# Side-chain changes in a minibinder against a YtzH-like protein

The target was the YtzH-like protein from Salipaludibacillus, possibly a single domain of it: MVSYQILEQLQSLVKQLKEKEEGTKDEINKIEGIIKSLKEEPLNENFSGTIQEIDAFIETAKESKETNELIKYHKLNLSRWTEELSLLIDGGGKVTFDYEQRKGREI

The starting design was an 80-residue minibinder: SSELREAILEIFRRSREEGLSDEELYEAFQKVFKEYGEPFDAEAYNELTYRIYITEGGREYRNAYVVMQKAFWKFYEEVN

Here is the predicted structure of the unmutated complex.
């Protein structure tokens, strides 16, 4: 069972990285901890992909020489992950990377 | 460049049709970035890769996208 509190905490951290275009090691470590906890839970298939992508981002961020440049590089992804987490939090709506998301979220 | 974009799309096609391993994907993307990549800022490259991702149908090719991002960042740090 997935706690919506932990999902809201994750979304808040991801949104902060996007808005500031920077992140501290403490913030990266907090996201990593949340991701590890979520990976231990059975997730709706539509949400496991978002978690996989954020996990890969965090793995890269921990080893990067230029973490703030990496965050800038991922700005569009951070925005998309924030939206996907909102859909998950708001009742587990379908999160897709395909047709509906492209049509409804084009920037 | 159109050569870079086309080479990336070809790797996505191979991943879809052949089921490439993470290692095969990583090496393929690394070769493409080394051959066709040019120094450009992270924001410009983000736009290219993001547009490719949403065009290729997202979640069906998420693994290849994740591997591409890792390969790109390794390349970016090596040339900058």
């Amino acid at each position: 069972m997935v706690s919506y509190q932990i999902l809201e905490q994750l979304q808040s951290l991801v949104k902060q990285l996007k808005e500031k275009e920077e992140g501290t090691k403490d913030e990266i470590n907090k996201i990593e901890g949340i991701i590890k906890s979520l990976k231990e839970e059975p997730l709706n298939e539509n949400f496991s992909g978002t978690i996989q992508e954020i996990d890969a981002f965090i793995e890269t961020a921990k080893e990067s020489k230029e973490t703030n440049e990496l965050i800038k590089y991922h700005k569009l992804n951070l925005s998309r992950w924030t939206e996907e987490l909102s859909l998950l939090i708001d009742g587990g709506g379908k999160v897709t990377f395909d047709y509906e998301q492209r049509k409804g979220r084009e920037i | 460049s159109s050569e870079l974009r086309e080479a990336i799309l070809e790797i996505f096609r191979r991943s879809r049709e052949e089921g490439l391993s993470d290692e095969e994907l990583y090496e393929a993307f690394q070769k493409v970035f080394k051959e066709y990549g040019e120094p450009f800022d992270a924001e410009a490259y983000n736009e290219l890769t993001y547009r490719i991702y949403i065009t290729e149908g997202g979640r069906e090719y998420r693994n290849a996208y994740v591997v591409m991002q890792k390969a790109f960042w390794k390349f970016y740090e090596e040339v900058n």

The site was mostly helical. One stretch of the target presented G49, E53, A56, E59 and T60, a loop followed with S64 and K65, and a second helical stretch offered E69, L70, Y73, H74, L76, N77 and R80. The binder met this surface with its third and fourth helices.

All structures and binding effects described here were predicted by computer, and none was measured in the laboratory. Each round made one change to the parent, meaning the best design up to that point, and was compared with it.

## Round 1: Q69M

With Q69M, in the binder's fourth helix, predicted affinity was much higher. The glutamine had hydrogen-bonded to target Y73 and rested against both Y73 and H74. Methionine kept only the contact with H74, but new hydrogen bonds formed elsewhere: from the backbone of binder F40 to target Y73, and from binder N46 to the backbone of target K72 and K75.

A flexible, nonpolar side chain probably suited this spot better than an amide and let the neighboring helix settle. The Q69M design became the parent.

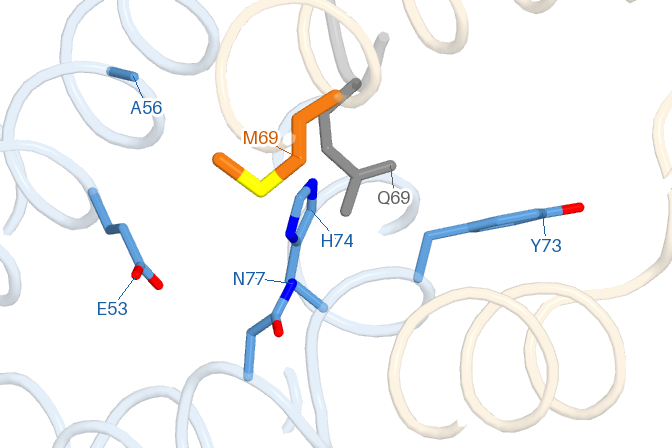
Q69M beside target E53, A56, Y73, H74 and N77, with the old side chain in gray, the new one in orange and target residues in blue. These views use one predicted model apiece and draw its polar contacts as dashes; only those that persist from model to model count as bonds in the text.

## Round 2: N63P

N63P, early in the fourth helix, left predicted affinity about the same. The asparagine had only grazed target Q52, and proline made no lasting contact. Binder M69 picked up packing against target F57 and W81, while binder R59 lost a hydrogen bond to the target's N46. These shifts may have offset each other, and the change was not kept.

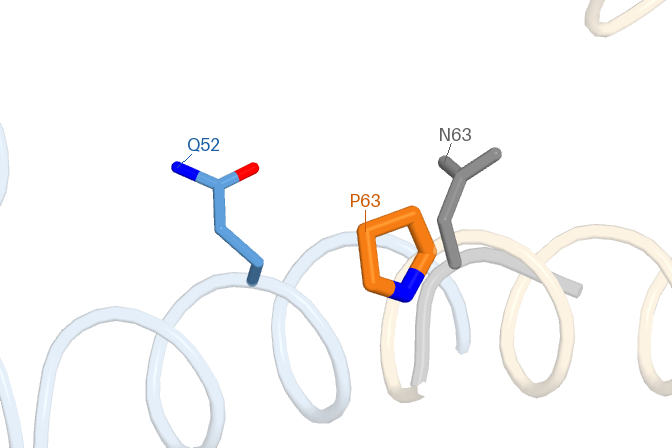
N63P near target Q52.

## Round 3: N46T

N46T, in the binder's third helix, was expected to hurt. The asparagine had hydrogen-bonded to the backbone of target K72, K75 and L76, and had also leaned on L76. Threonine kept that packing but none of the bonds, and binder R59 again lost its bond to the target's N46. Although threonine is polar, its short, branched side chain probably could not stand in for an amide able to both donate and accept hydrogen bonds. Asparagine stayed.

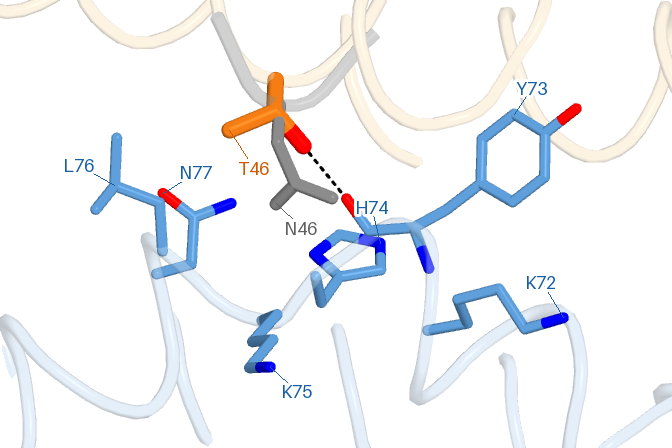
N46T beside the target stretch from K72 to N77.

## Round 4: M69Y

The M69Y design was expected to be a much weaker binder. Methionine had lain against target H74, but with tyrosine the complex could not be modelled with confidence, so there were no new contacts to interpret. One plausible reading was that a wide, rigid ring did not fit where a slender chain had. Methionine was retained.

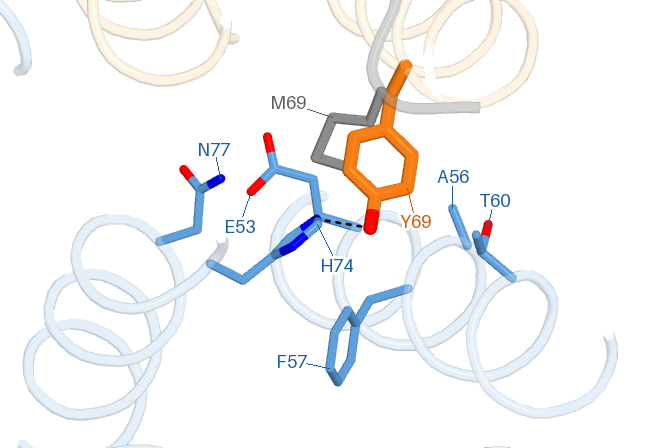
M69Y among target E53, A56, F57, T60, H74 and N77.

## Round 5: N46L

N46L was computed to be unfavorable. Leucine made none of the asparagine's bonds to the target backbone and lay against target Y73 instead, with the whole binder shifted. Binder E43 came up against Y73, and binder Y50 against target N77 and R80. Meanwhile binder F40 and Y45 let go of Y73, and binder A42 left target K72.

Leucine resembles asparagine in size, so this result and the threonine one together suggested that the amide's hydrogen bonds were what mattered. The parent was unchanged.

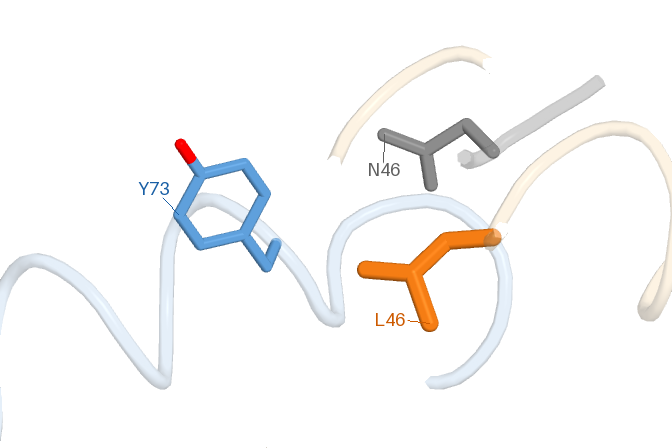
N46L near target Y73, with the old binder superposed on the new pose.

## Round 6: F72Y

Predicted affinity was lower with F72Y, in the fourth helix. Both rings packed against target Y73, so the differences lay around them. Binder N46 gained packing with target Y73 and H74 but lost its bond to the K72 backbone. The hydrogen bonds from binder F40 to target Y73 and from binder Y53 to target E84 also went, and binder E43 came close to the like charge of target E21. The extra hydroxyl may have disturbed a closely fitted neighborhood, and it was not adopted.

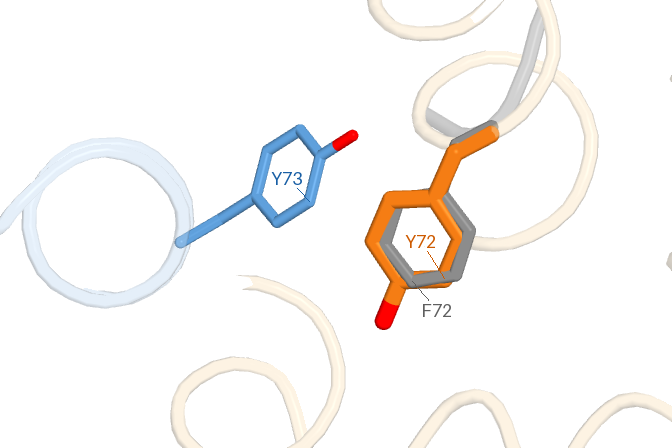
F72Y next to target Y73.

## Round 7: F72L

F72L was also inferior by the score. Unlike phenylalanine, leucine had no stable contact with target Y73. Binder Y53 and Y76 found packing against target E53 and E69, respectively, but binder N46 lost its bond to the K75 backbone, binder Y53 its bond to target E84, and binder K70 its contact with target A56. Nonpolar character alone seemed insufficient here, perhaps because leucine lacks the ring's reach and flat face. Phenylalanine remained.

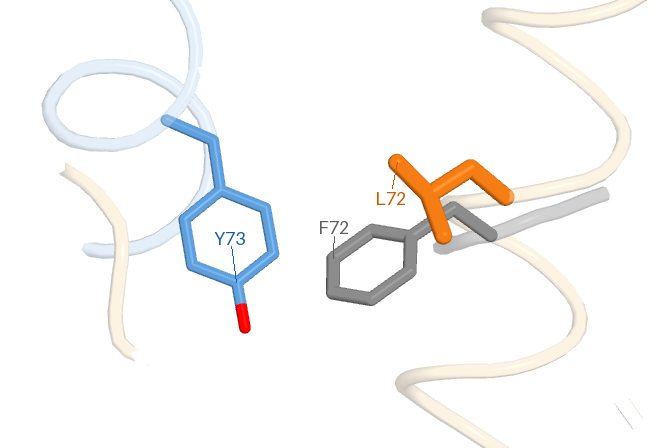
F72L next to target Y73.

## Round 8: T49L

T49L, in the third helix, was expected to help. The threonine had hydrogen-bonded to target Y73 in the starting design, but in the parent it had no consistent partner. Leucine reached far enough to brush target Y73, H74 and N77. Binder N46 added packing against target K75, while binder Y50 lost its contact with target L76.

Such light contacts explained the gain only in part, though replacing an idle hydroxyl with a larger nonpolar group may have filled some space. Leucine also favors helices more than threonine does. The new parent was Q69M+T49L.

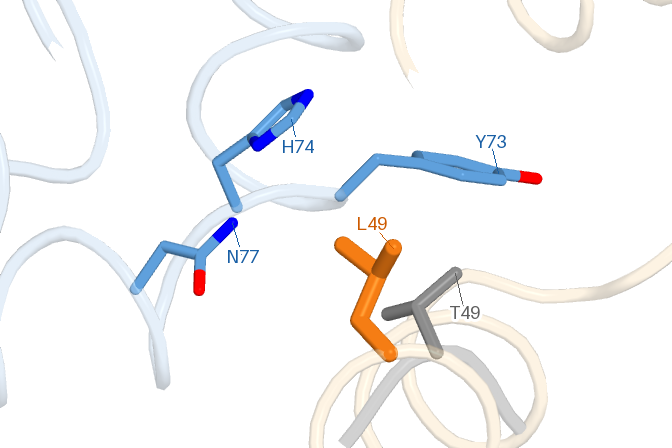
T49L facing target Y73, H74 and N77.

## Round 9: D41L

D41L, in the loop before the third helix, lowered predicted affinity sharply. The aspartate had only skimmed target Y73, and leucine held no contact at all. Binder N46 lost its packing on target K75, and binder V66 its packing on target Q52.

These losses seemed small for so large an effect. Aspartate just ahead of a helix often caps it by accepting hydrogen bonds from exposed backbone amides, which leucine's side chain cannot do, so the cost may have arisen within the binder. The change was dropped.

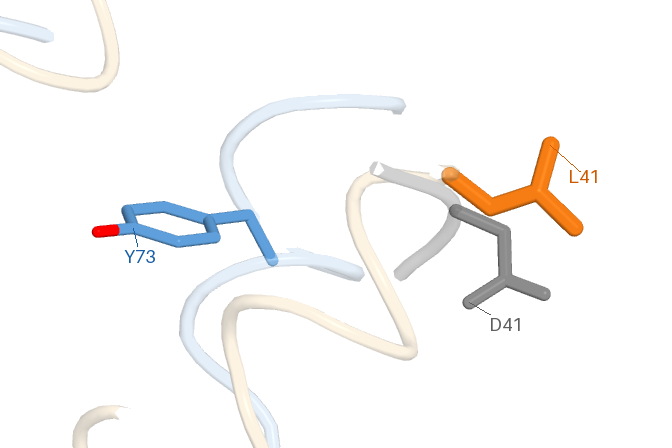
D41L near target Y73.

## Round 10: Y53V

The Y53V design, changed farther along the third helix, was expected to be a stronger binder. Tyrosine had packed against target R80 and hydrogen-bonded to target E84, whereas valine kept only the R80 contact. Binder R62 now formed a salt bridge with E84 and binder Y65 packed against target N77, although binder N46 lost its contact with target K75.

Removing the ring probably opened the way for the arginine, giving E84 a charged partner in place of a neutral one. The parent became Q69M+T49L+Y53V.

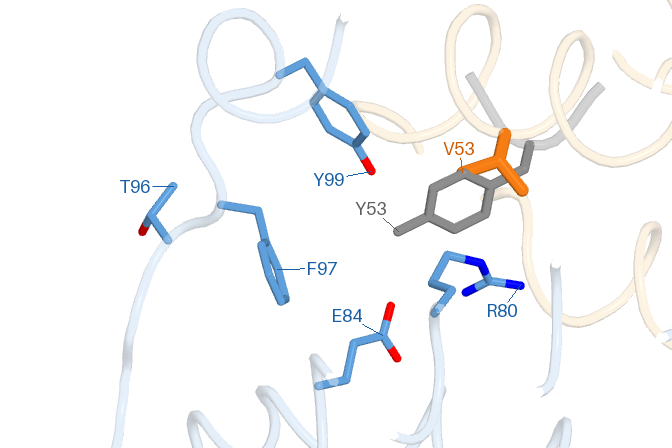
Y53V with target R80, E84, T96, F97 and Y99.

## Round 11: V66A

V66A, in the fourth helix, was computed to be strongly unfavorable. Valine had spanned target Q52, E53 and A56, while alanine reached only E53. New hydrogen bonds linked the backbone of binder D41 to target Y73 and binder N63 to target Q52. However, binder A42 left target K72, and binder N46 lost its bonds to the K72 and K75 backbone.

The valine's two methyl groups appeared to help seat the binder, since their removal was felt on the neighboring helix. Valine was kept.

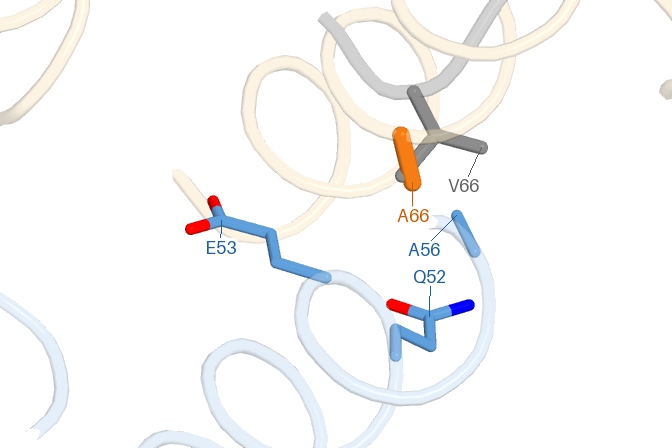
V66A against target Q52, E53 and A56.

## Round 12: Y45F

Y45F, in the third helix, was computed to be roughly neutral. Phenylalanine lay against target Y73 just as tyrosine had, suggesting that the hydroxyl contributed little. Binder R59 gained packing and a salt bridge with target E45, with no clear predicted benefit. The parent kept its tyrosine.

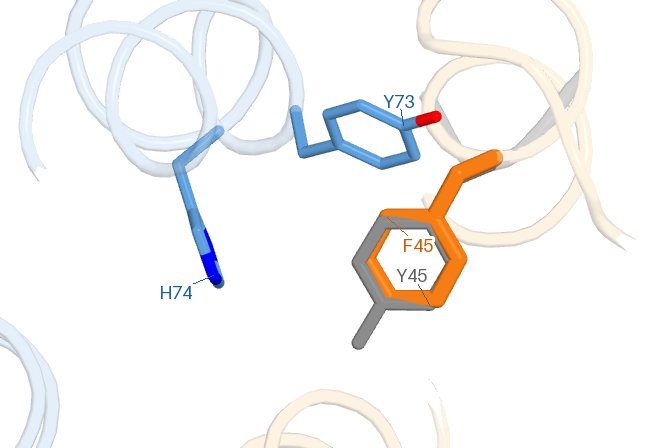
Y45F beside target Y73 and H74.

## Round 13: R59P

R59P, in the loop between the third and fourth helices, was expected to hurt. The arginine had no regular target partner in this parent, and proline made only glancing contact with the target's N46. The contacts did not explain the result, though proline may have constrained the loop or the lost positive charge may have mattered near acidic target residues. Arginine stayed.

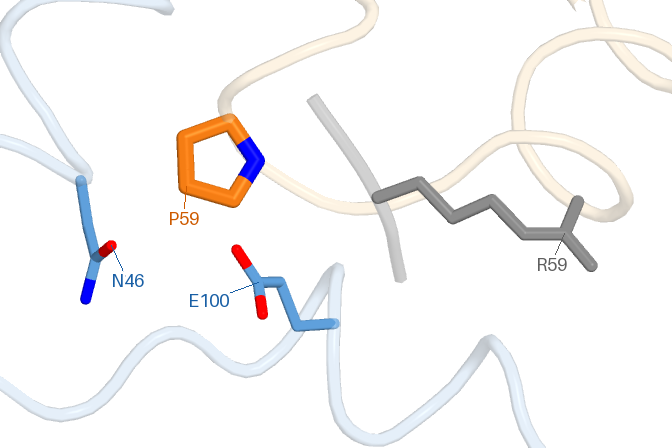
R59P near target N46 and E100, with the old binder superposed on the new pose.

## Round 14: N63P

Tried again, now on Q69M+T49L+Y53V, N63P gave a lower predicted affinity. As before, the faint contact with target Q52 disappeared, and this time binder V53 gained packing against target Y99. Neither accounted for the decline. Since the same change had been neutral on an earlier parent, any cost of proline's rigid backbone seemed to depend on the surrounding design. It was again set aside.

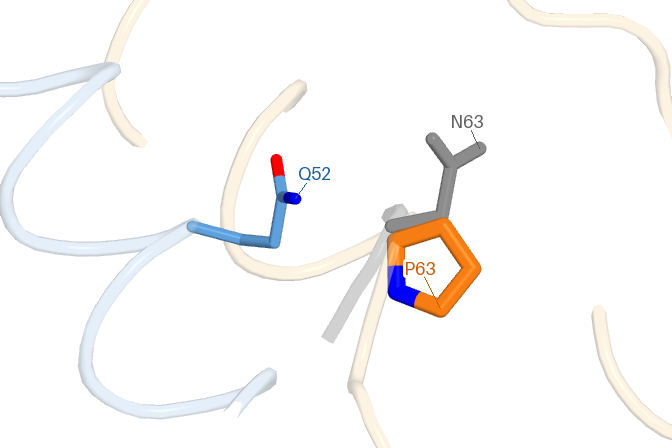
N63P in the later parent, near target Q52.

## Round 15: L48K

The L48K design, changed in the third helix, was far inferior by the score. Neither leucine nor lysine had a persistent target contact, yet the binder moved. Binder F40 lost its backbone bond to target Y73, binder Y45 its packing on that ring, and binder A42 its contact with target K72, while binder Y50 gained contact with target R80.

The leucine may have supported the binder's own nonpolar packing, where a charge would unsettle the helix that faced Y73. It was left in place.

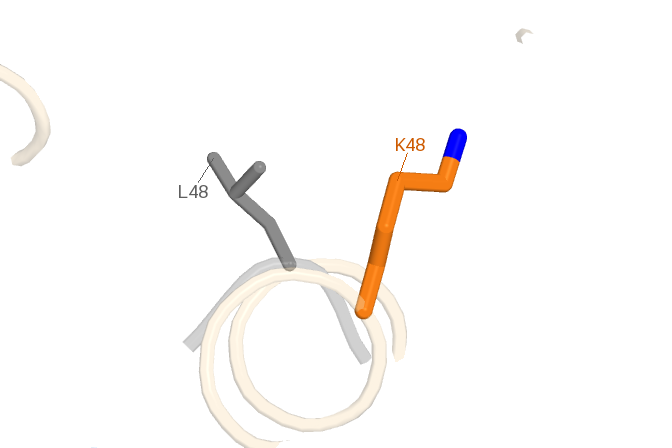
L48K, with no target residue close enough to be drawn.

## Round 16: F72M

Predicted affinity was much lower with F72M. Methionine did not maintain the phenylalanine's contact with target Y73, and no other contact changes accounted for the size of the drop. With tyrosine, leucine and methionine all faring worse, the position seemed to need an aromatic ring without a polar tip. The parent stood.

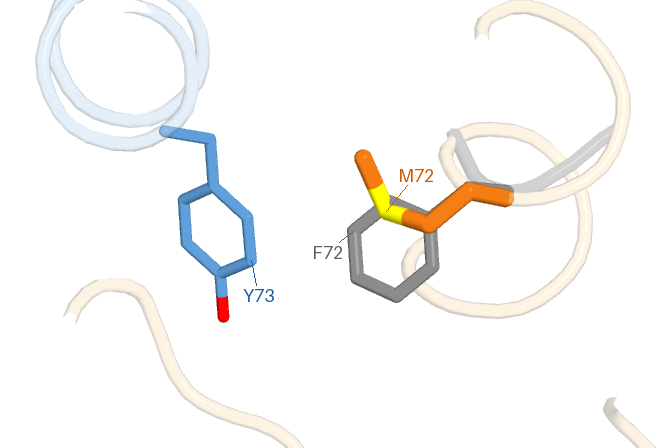
F72M next to target Y73.

## Round 17: T55I

T55I, late in the third helix, was expected to make little difference. Neither side chain engaged the target in a sustained way. Binder R62 gained a hydrogen bond to the backbone of target G49, but that did not translate into a clear advantage, and the change was not carried forward.

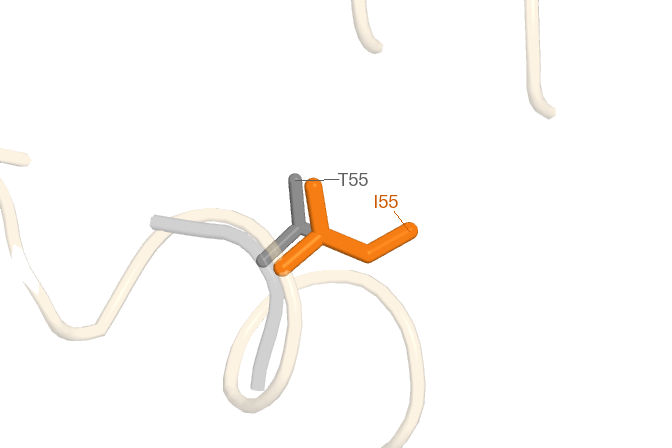
T55I, with no target residue close enough to be drawn.

## Round 18: Y76R

With Y76R, toward the end of the fourth helix, predicted affinity was essentially unchanged. Tyrosine had rested against target Y73. Arginine preserved that contact, added a hydrogen bond to Y73 and formed a salt bridge with target E66, while binder E77 lost its bond to target S64. Exposed charge pairs compete with water and often yield little, which may be why the trade came out even. Tyrosine was retained.

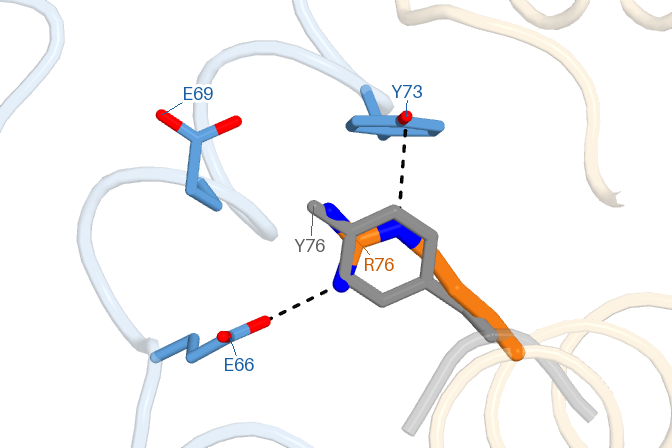
Y76R with target E66, E69 and Y73.

## Round 19: K70N

K70N, in the fourth helix, was about level with the parent by the score. Lysine had packed against target A56 and formed a salt bridge with target E59, whereas the shorter asparagine only brushed target A56 and T60. The salt bridge therefore seemed dispensable, but the change offered no gain and was not kept.

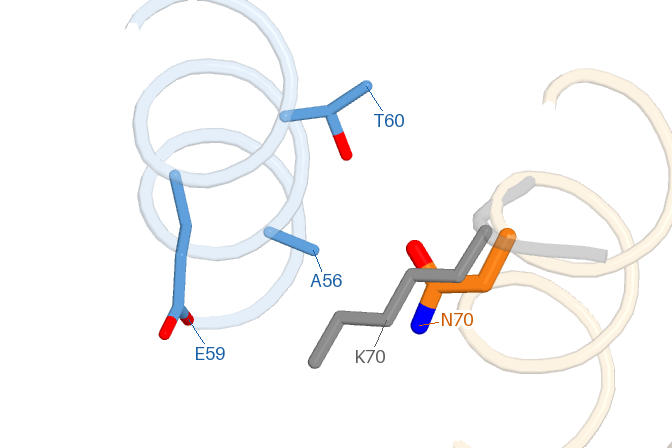
K70N near target A56, E59 and T60.

## The final design

The best design overall was Q69M+T49L+Y53V: SSELREAILEIFRRSREEGLSDEELYEAFQKVFKEYGEPFDAEAYNELLYRIVITEGGREYRNAYVVMMKAFWKFYEEVN

It was expected to be a much stronger binder than the starting design, and its interface was modelled with confidence. In that model, binder M69 packed against target F57 and W81 as well as H74.

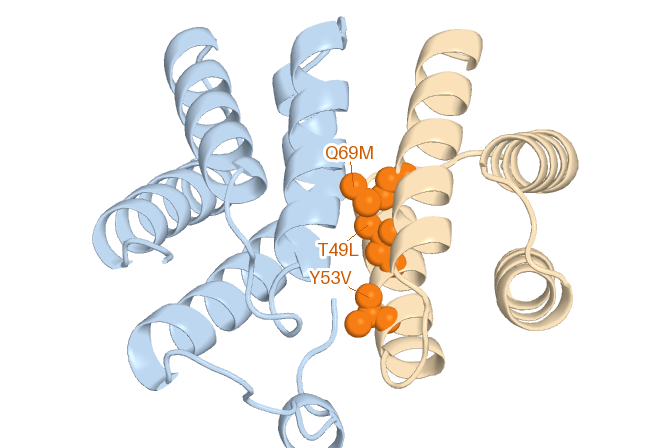
The final complex, with the target in pale blue, the binder in pale orange and the side chains that differ from the start as orange spheres.

## What this target wants from a binder

The predictions favored a binder that surrounded target Y73, here with A42, Y45, F72, W73, Y76 and the backbone of F40. Binder position 72 did best as phenylalanine, while 45 accepted either ring tried and 76 tolerated arginine. Next to this cluster, binder position 46 favored asparagine, whose amide could bond to the backbone of target K72, K75 and L76.

Nonpolar side chains of the right size were favored across the rest of the binder's face: flexible methionine at 69 against target F57, H74 and W81, leucine at 49, and valine at 66 against target Q52, E53 and A56. At 53, valine beside target R80 appeared to leave room for binder R62 to pair with target E84 as well as E53. Binder R62, Y65, W73 and E77 all made interface contacts but were never varied, so their importance remained untested.

The predictions argued against tyrosine at binder position 69, alanine at 66 and proline at 59, and gave no support to proline at 63. They also warned against leucine in place of D41 and lysine in place of L48, positions that scarcely met the target but may have held the binder in shape. Adding or removing a salt bridge at the edge of the interface made little predicted difference.